Designing a minibinder against a Mut7-C RNAse domain

How can a small protein grip a surface that is both oily and charged? This site, on a Mut7-C RNAse domain-containing protein from Pseudomonadota, mixes leucines and prolines with many arginines and exposed stretches of backbone. A binder must cover the nonpolar patches while finding partners for any polar groups it buries.

The target sequence is: MPSSTTSCRAGVRPLLRLRPEPLRRLRFVADAHLGGLARRLRMLGFDTRWHNDLGDAALAELAVREHRILLSRDRGLLMRQIVTHGCYLRQTGTETQLRELIERLQLCAEIAPFTRCLECNALLAGIDVAEAEREIPEGVRQCASAYWRCSGCQRIYWKGSHWEAMRRRIARMCPDWVTD

The starting 72-residue binder is: MKEEYQIIFVLPEENEEGEKRFRELREEFQAAKSSEEQKEVIRKLAELARESGSRLFIFNLKNGANYYFAAQ

Backbone model:
């Protein structure tokens, strides 16, 4: 059992790194500096955790516990022994970071807008137009044929001008992506 | 000299044999003593990805090189 020997000294590999499980799907946690990226990933339908004041050790622990890819520009964080799945971002702007991630992880086929809340990351569910009409100003209702509600914070979403801008951006990054 | 790689392996369906094989190859990768040994293990990981219907992403932290392997 020579390869299974765990040092009693601080800083030695934890046992979790000896038995990492493969991921089932691509889910993320972004470090505190990547809030803009986290919001964009949620808009594209990716499960992305983000907290504005979580320290490095807690962030790495969350990534391992929840089987998430840790997104960061901090190489030291990504090289911690506990971190089993990380993705270093070389770009500094939110839009270029999004493009970098989409290309690196081949995400185009998995883009599914209106599945994740931009603010709290909870799942969205479609709601009846009539139900939405009771909660939405009449002008907005006339411009939208479909509505979604966040299961966590109850925000309502629809395809407005912000969606149209994102749709065009997706089409440029992912030529084969089909819009509704 | 070893390279600094991050490895992301996505196996969508439970596959006990594939998971065991991944674990073995990851341990072999961590034990590698040179970039050449690392490349040989990467080749084995790529074959596992093709055989198991998995997706494998490998990122070199020093030079930014990316590798992606999946079943055809």
């Amino acid at each position: 059992m020579p390869s299974s020997t765990t040092s009693c000294r601080a800083g030695v590999r934890p046992l979790l790194r000896l038995r990492p499980e493969p991921l089932r799907r691509l889910r993320f946690v972004a470090d505190a500096h990547l809030g803009g990226l986290a919001r964009r990933l949620r808009m594209l339908g990716f499960d992305t955790r983000w907290h504005n004041d979580l320290g490095d050790a807690a962030l790495a622990e969350l990534a391992v516990r929840e089987h998430r890819i840790l997104l960061s520009r901090d190489r030291g964080l990504l090289m911690r022994q506990i971190v089993t799945h990380g993705c270093y971002l070389r770009q500094t702007g939110t839009e270029t970071q999004l493009r970098e991630l989409i290309e690196r992880l081949q995400l185009c086929a998995e883009i599914a807008p209106f599945t994740r809340c931009l603010e709290c990351n909870a799942l969205l569910a479609g709601i009846d137009v009539a139900e939405a009409e009771r909660e939405i100003p009449e002008g907005v209702r006339q411009c939208a044929s479909a509505y979604w509600r966040c299961s966590g914070c109850q925000r309502i979403y629809w395809k407005g001008s912000h969606w149209e801008a994102m749709r065009r951006r997706i089409a440029r990054m992912c030529p084969d992506w089909v819009t509704d | 000299m070893k390279e600094e790689y991050q490895i992301i392996f996505v196996l969508p369906e439970e596959n006990e044999e594939g998971e065991k094989r991944f674990r073995e190859l990851r341990e072999e990768f961590q034990a590698a003593k040179s970039s050449e040994e690392q490349k040989e293990v990467i080749r084995k990981l790529a074959e596992l990805a093709r055989e198991s219907g998995s997706r494998l992403f490998i990122f070199n932290l020093k030079n930014g090189a990316n590798y992606y392997f999946a079943a055809q």

All structures and binding effects here are computed rather than measured, so they may be mistaken. Each candidate is made from, and compared with, the current lead, initially the starting binder. Swaps always refer to binder residues.

1. Does p.Arg26Val make the binder stick better to the target? Result: Yes, predicted binding improves. Arg26, in the binder's first helix, rests against target Pro20 but brings its positive charge close to target Arg17. Valine keeps the proline contact without the charge, so relief of repulsion is a likely explanation. Binder Gln6 also gains contact with target Leu78. This candidate becomes the current lead.

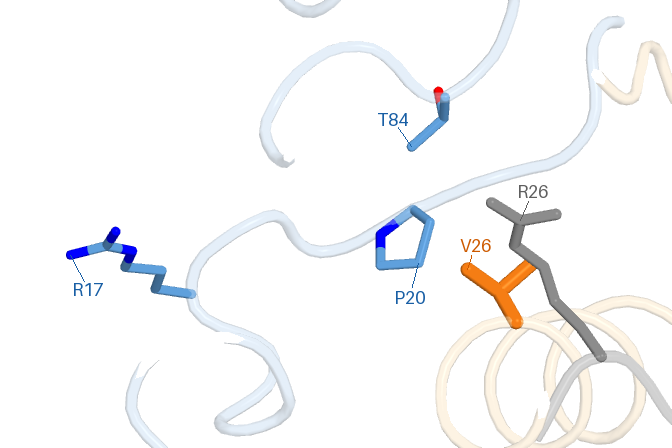
The p.Arg26Val swap near target Arg17, Pro20 and Thr84, with the old side chain gray, the new one orange and target residues blue. The close-ups each come from a single predicted structure, whose polar contacts are dashed; only those that persist from model to model count as bonds in the text.

2. Is the effect of p.Phe22Leu + p.Glu27Thr on affinity positive, negative or null? Result: Negative, by prediction. In the first helix, the ring of Phe22 spans target Glu21, Pro22 and His85, whereas leucine reaches only Pro22. Position 27 makes no lasting contact with either side chain. The binder shifts and loses its contacts with target Leu78 and Met79. Losing the broad ring may be responsible, though the swaps are not separated.

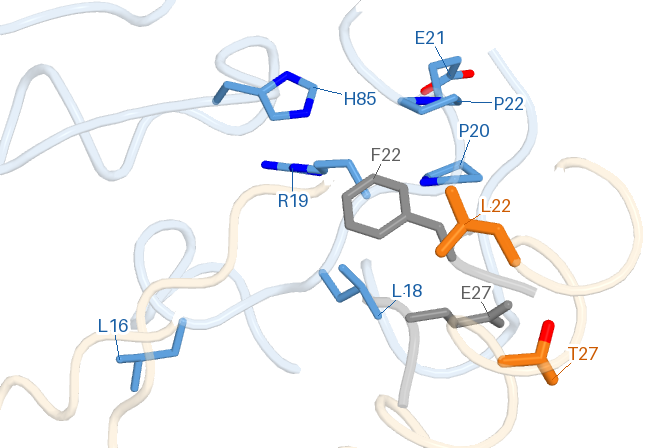
The p.Phe22Leu + p.Glu27Thr swaps, with target Glu21, Pro22 and His85.

3. Does p.Leu11Phe + p.Pro12Lys leave binding intact? Result: No, it is predicted to impair binding severely. Binder Leu11, in the loop after the first strand, lies against target Pro22 while its backbone hydrogen-bonds to Leu23 and Arg24. Binder Pro12 only grazes the target. No reliable bound arrangement emerges for the candidate. A bulkier ring might fit poorly, or removing proline might loosen the loop.

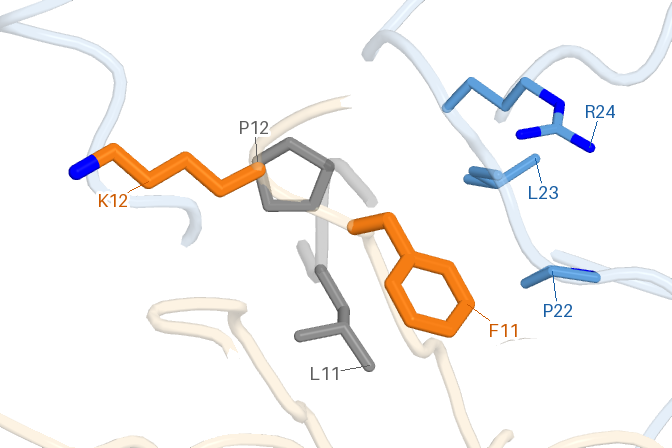
The p.Leu11Phe + p.Pro12Lys swaps, with target Pro22, Leu23 and Arg24.

4. Does p.Asn66His improve complementarity at the interface? Result: No, modelled binding worsens. Position 66, on the binder's third strand, only brushes target Arg104, whether it holds asparagine or histidine. The contacts do not explain the decline.

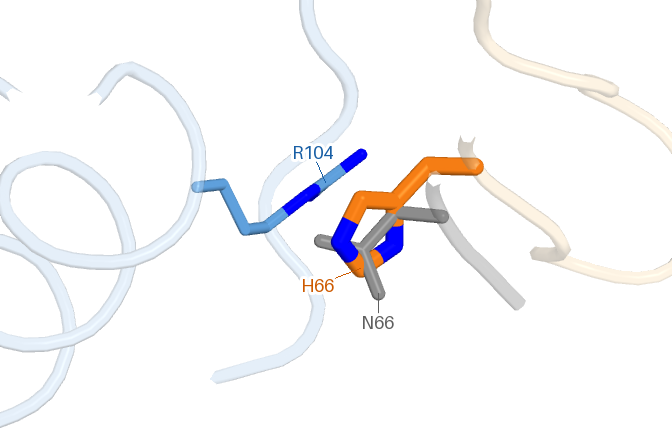
The p.Asn66His swap beside target Arg104.

5. How would you rate p.Glu19Thr + p.Glu27Thr as a modification? Result: Most likely harmful to predicted binding. Glu19, in the first helix, leans on target Pro22 and forms a salt bridge with target Arg24. Short, neutral threonine offers only a hydrogen bond to Arg24, and the binder shifts. The lost charge pairing is a plausible cause, but p.Glu27Thr also appears in candidate 2 and could matter despite making no stable contact.

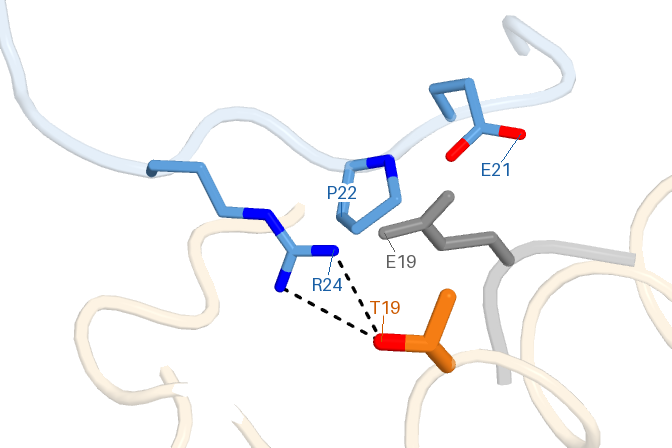
The p.Glu19Thr swap, with target Glu21, Pro22 and Arg24.

6. Is p.Gln6Phe + p.Pro12Asp a good or bad idea for binding? Result: A bad idea; predicted binding drops. Gln6, on the first strand, hydrogen-bonds to the backbone of target Leu78 and Gly86, which a phenylalanine side chain cannot do. The ring spreads over those residues and others, including Arg17 and His85, while Asp12 merely skims target Arg24. The binder moves, separating its Phe9 from target Pro22 and its Phe59 from target Arg104. Broader local contact need not mean a better overall fit.

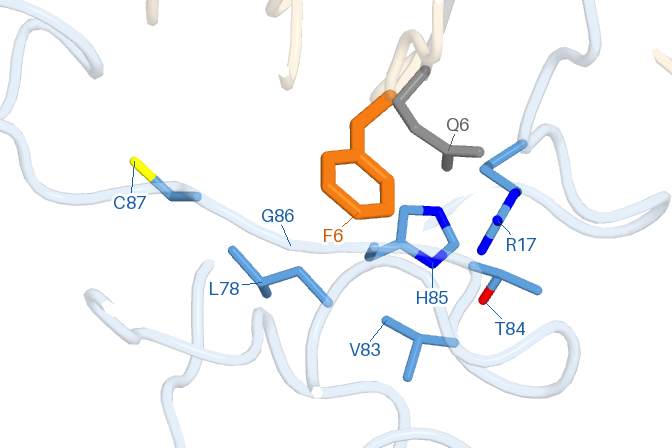
The p.Gln6Phe swap, with the old binder overlaid on the new pose, near target Arg17, Leu78, His85 and Gly86.

7. Would p.Asn63Asp + p.Tyr68Leu help the binder hold on to the target? Result: No, computed binding gets worse. Loop position 63 stays at the fringe of target Arg90, so the new negative charge finds no salt bridge. On the third strand, Tyr68 rests on target Gln106, a contact that leucine does not maintain. The binder also shifts. Leucine's shorter reach may contribute, though neither swap is tested alone.

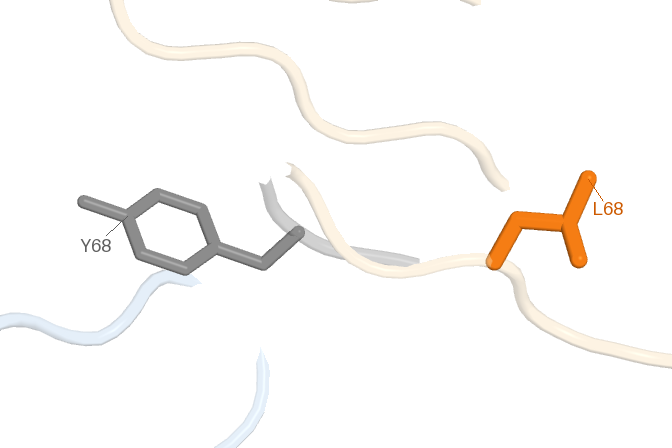
The p.Tyr68Leu swap, with the old binder overlaid on the new pose and no target residue near enough to draw.

8. Is the effect of p.Glu4Arg + p.Val10Ala on affinity positive, negative or null? Result: Strongly negative in the prediction. Both positions lie on the first strand, where Glu4 touches target Met79 and Val10 nestles against target Leu23 and Leu26. The candidate has no dependable docked position. Alanine could leave a gap between the leucines, and arginine adds positive charge near an arginine-rich surface.

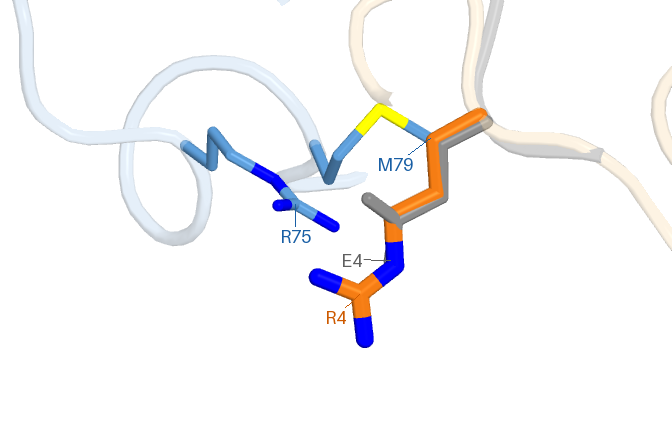
The p.Glu4Arg swap, overlaid on the earlier design's pose, with target Arg75 and Met79.

9. Does binding survive p.Val10Ala + p.Leu11His intact? Result: No, predicted binding is badly impaired. These neighboring binder residues cover target Pro22, Leu23 and Leu26, and with both replaced, the binder cannot be placed with confidence. Alanine offers less nonpolar surface and histidine is more polar. Sharing p.Val10Ala with candidate 8 casts suspicion on that swap without isolating it.

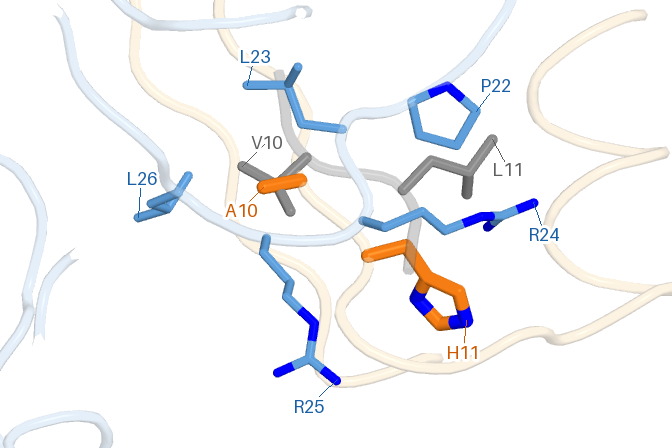
The p.Val10Ala + p.Leu11His swaps, with target Pro22, Leu23, Arg24 and Leu26.

10. Does p.Glu4His + p.Phe59Tyr make the surfaces more complementary? Result: Yes, modelled binding improves. His4 keeps the contact with target Met79. On the second strand, Phe59 lies against target Cys87, Arg104 and Leu105; tyrosine instead meets Arg90 and Arg104 and hydrogen-bonds to Arg90. Binder Gln6 moves its hydrogen bonding to the backbone of target Tyr88. A ring with a polar tip plausibly suits these arginines, but either swap could supply the gain. Both enter the current lead.

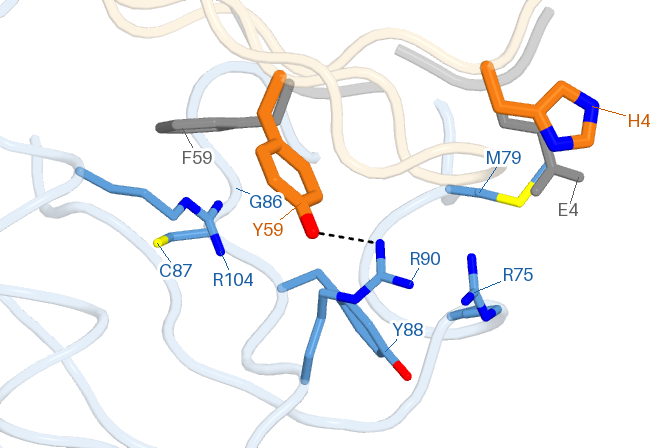
The p.Glu4His + p.Phe59Tyr swaps, with target Met79, Cys87, Arg90 and Arg104.

11. How does p.Phe57Trp + p.Lys62Asp rate as a change to the binder? Result: Most likely beneficial to predicted binding. Phe57, on the second strand, contacts target Arg104 and Leu105. The larger tryptophan spans Leu26 and Leu105 and hydrogen-bonds to Gln106 and the Arg104 backbone. Binder Ile7 also gains a backbone hydrogen bond with target Gly86. Loop position 62 remains only loosely near target Arg75, although reversing its charge may help, so tryptophan cannot take sole credit. Both swaps join the current lead.

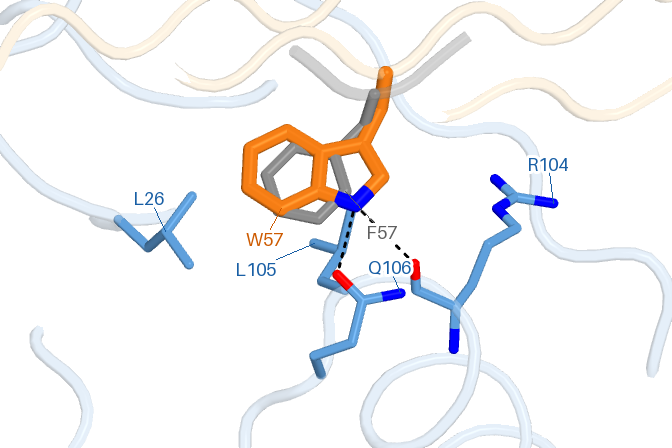
The p.Phe57Trp swap, with target Leu26, Arg104, Leu105 and Gln106.

12. Is p.Leu11Asn a good idea or a bad one? Result: A bad one; predicted binding falls steeply. Asparagine preserves the backbone hydrogen bonds to target Leu23 and Arg24 but loses the packing against Pro22. The bond between binder Ile7 and target Gly86 also disappears. This lone swap suggests that leucine's nonpolar shape matters in its own right, consistent with the phenylalanine and histidine candidates.

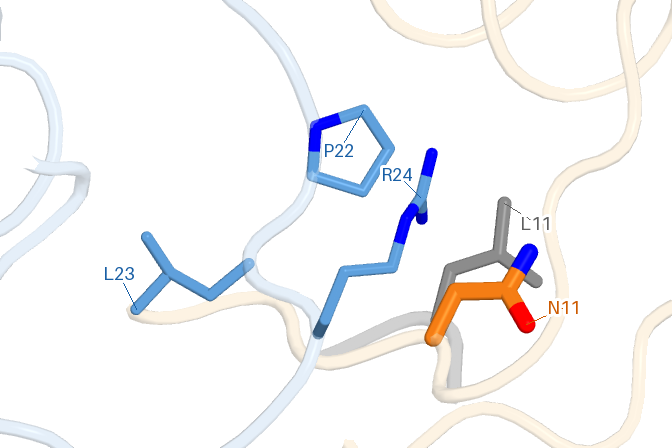
The p.Leu11Asn swap, with target Pro22, Leu23 and Arg24.

13. Does p.Ile7Lys + p.Glu13Ala make the binder stick better? Result: No, predicted binding is far worse. Ile7, on the first strand, pairs its backbone with target Gly86, and loop residue Glu13 lies at the edge of target Arg24. No convincing complex emerges. Lysine has the same backbone groups, so the contacts give no direct explanation, though losing strand-favoring isoleucine or shifting the charge toward positive could play a part.

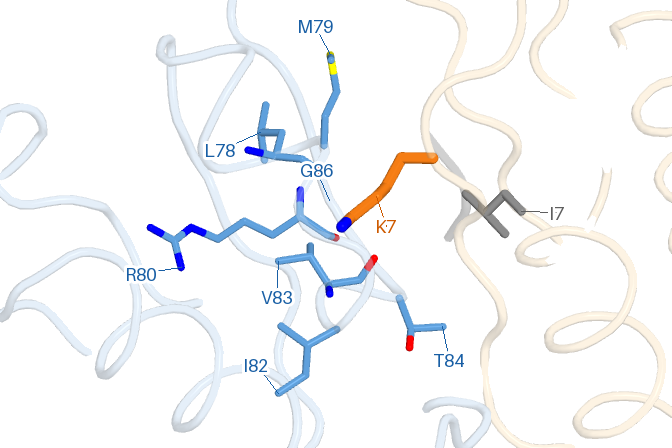
The p.Ile7Lys swap, overlaid on the earlier design's pose, near target Leu78, Thr84 and Gly86.

14. Does p.Ile8Glu have a positive, negative or null effect on affinity? Result: Sharply negative, as computed. Ile8, on the first strand, sits against target Ile69, Gly86 and Leu105. Glutamate still touches Ile69 and forms a salt bridge with target Arg19, but the binder shifts and loses contacts with target Leu78 and Met79. The salt bridge apparently cannot repay the cost of putting a charge into a nonpolar patch.

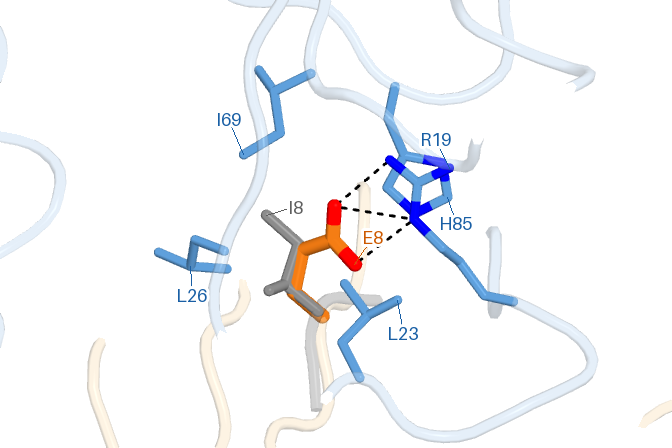
The p.Ile8Glu swap, with the old binder overlaid on the new pose, near target Arg19, Leu26, Ile69 and His85.

15. Does p.Arg23Lys + p.Asn66Arg leave binding intact? Result: No, it impairs modelled binding. Arg23, in the first helix, contacts target Arg19 and Pro20 and forms a salt bridge with Glu21. Lysine escapes the like charge of Arg19 but retains only packing against Glu21. Arg66 keeps asparagine's contact with target Arg104 while placing positive charge beside it. The lost bridge, the new repulsion or both could account for the decline.

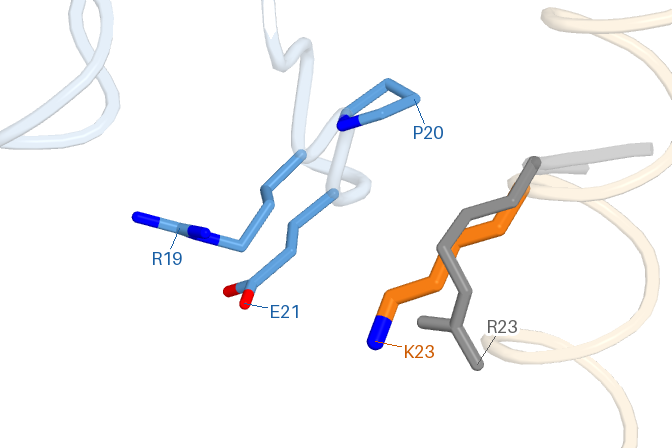
The p.Arg23Lys swap, with target Arg19, Pro20 and Glu21.

16. Does p.Gln30Leu + p.Tyr59Glu improve complementarity with the target? Result: No, predicted binding worsens greatly. Gln30, in the first helix, hydrogen-bonds to the side chain and backbone of target Gln81, while leucine makes no persistent contact. In the current lead, Tyr59 rests on target Tyr88 and Arg104; glutamate trades that packing for salt bridges with Arg90 and Arg104. These exposed charge pairs seem insufficient to offset the combined losses.

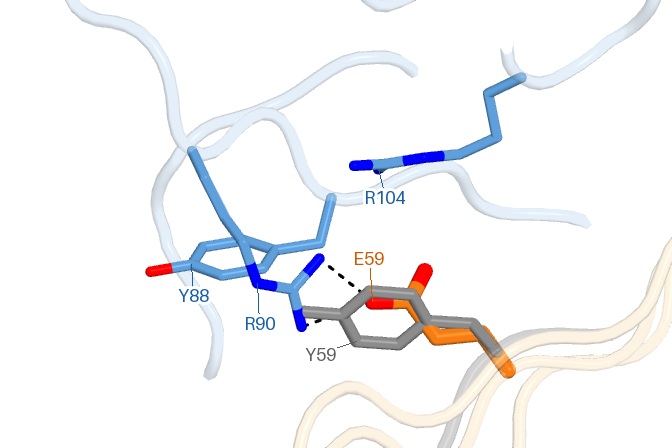
The p.Tyr59Glu swap, with the old binder overlaid on the new pose, near target Tyr88, Arg90 and Arg104.

17. How would you rate p.Leu11Asp + p.Leu61Thr? Result: Most likely very harmful to predicted binding. Leu11 covers target Pro22, while Leu61, in the loop after the second strand, covers target Met79 and Tyr88 and hydrogen-bonds through its backbone to Arg75. With both made smaller and more polar, no trustworthy binding arrangement is found. Candidate 12 suggests that replacing Leu11 could be enough, leaving the effect of p.Leu61Thr unresolved.

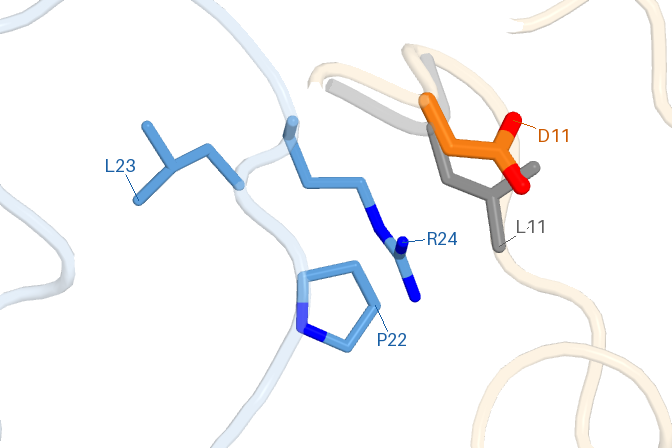
The p.Leu11Asp swap, overlaid on the earlier design's pose, with target Pro22, Leu23 and Arg24.

The best design overall is candidate 11, which carries p.Glu4His + p.Arg26Val + p.Phe57Trp + p.Phe59Tyr + p.Lys62Asp. It is predicted to bind far better than the starting binder, with a confidently modelled interface.

Its sequence is: MKEHYQIIFVLPEENEEGEKRFRELVEEFQAAKSSEEQKEVIRKLAELARESGSRLWIYNLDNGANYYFAAQ

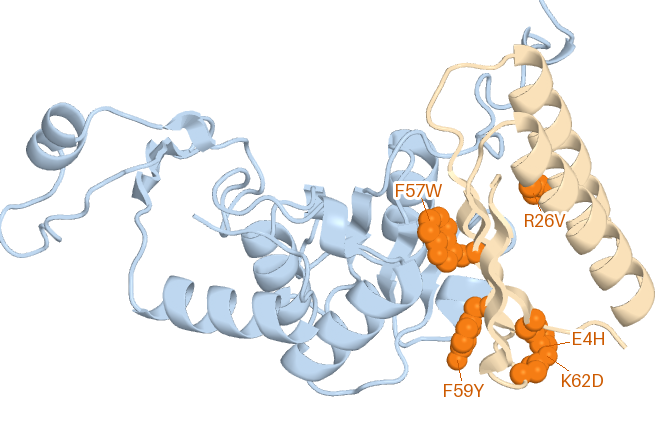
The whole final complex, with the target pale blue, the binder pale orange and side chains that differ from the start as orange spheres.

What, then, does this target want? The predictions favor a first strand and loop that hydrogen-bond to the backbone of target Leu23, Arg24 and Gly86 while presenting well-fitted nonpolar side chains. Binder Ile8 covers target Ile69 and Leu105, Val10 covers Leu23 and Leu26, and Leu11 covers Pro22. Single swaps make the case clearest for Ile8 and Leu11.

Around this core, the predictions favor a neutral valine at binder position 26 and, on evidence from paired swaps, aromatic rings at 22, 57 and 59, with tryptophan and tyrosine at the latter two. Binder Leu61 covers target Met79 and Tyr88. Polar binder residues appear useful where they have specific partners: Gln6 with the target backbone, Glu19 with Arg24, Arg23 with Glu21 and Gln30 with Gln81.

The predictions argue against polar replacements in the nonpolar core, positive charge at binder positions 26 and possibly 66, and giving up close packing merely to gain a salt bridge.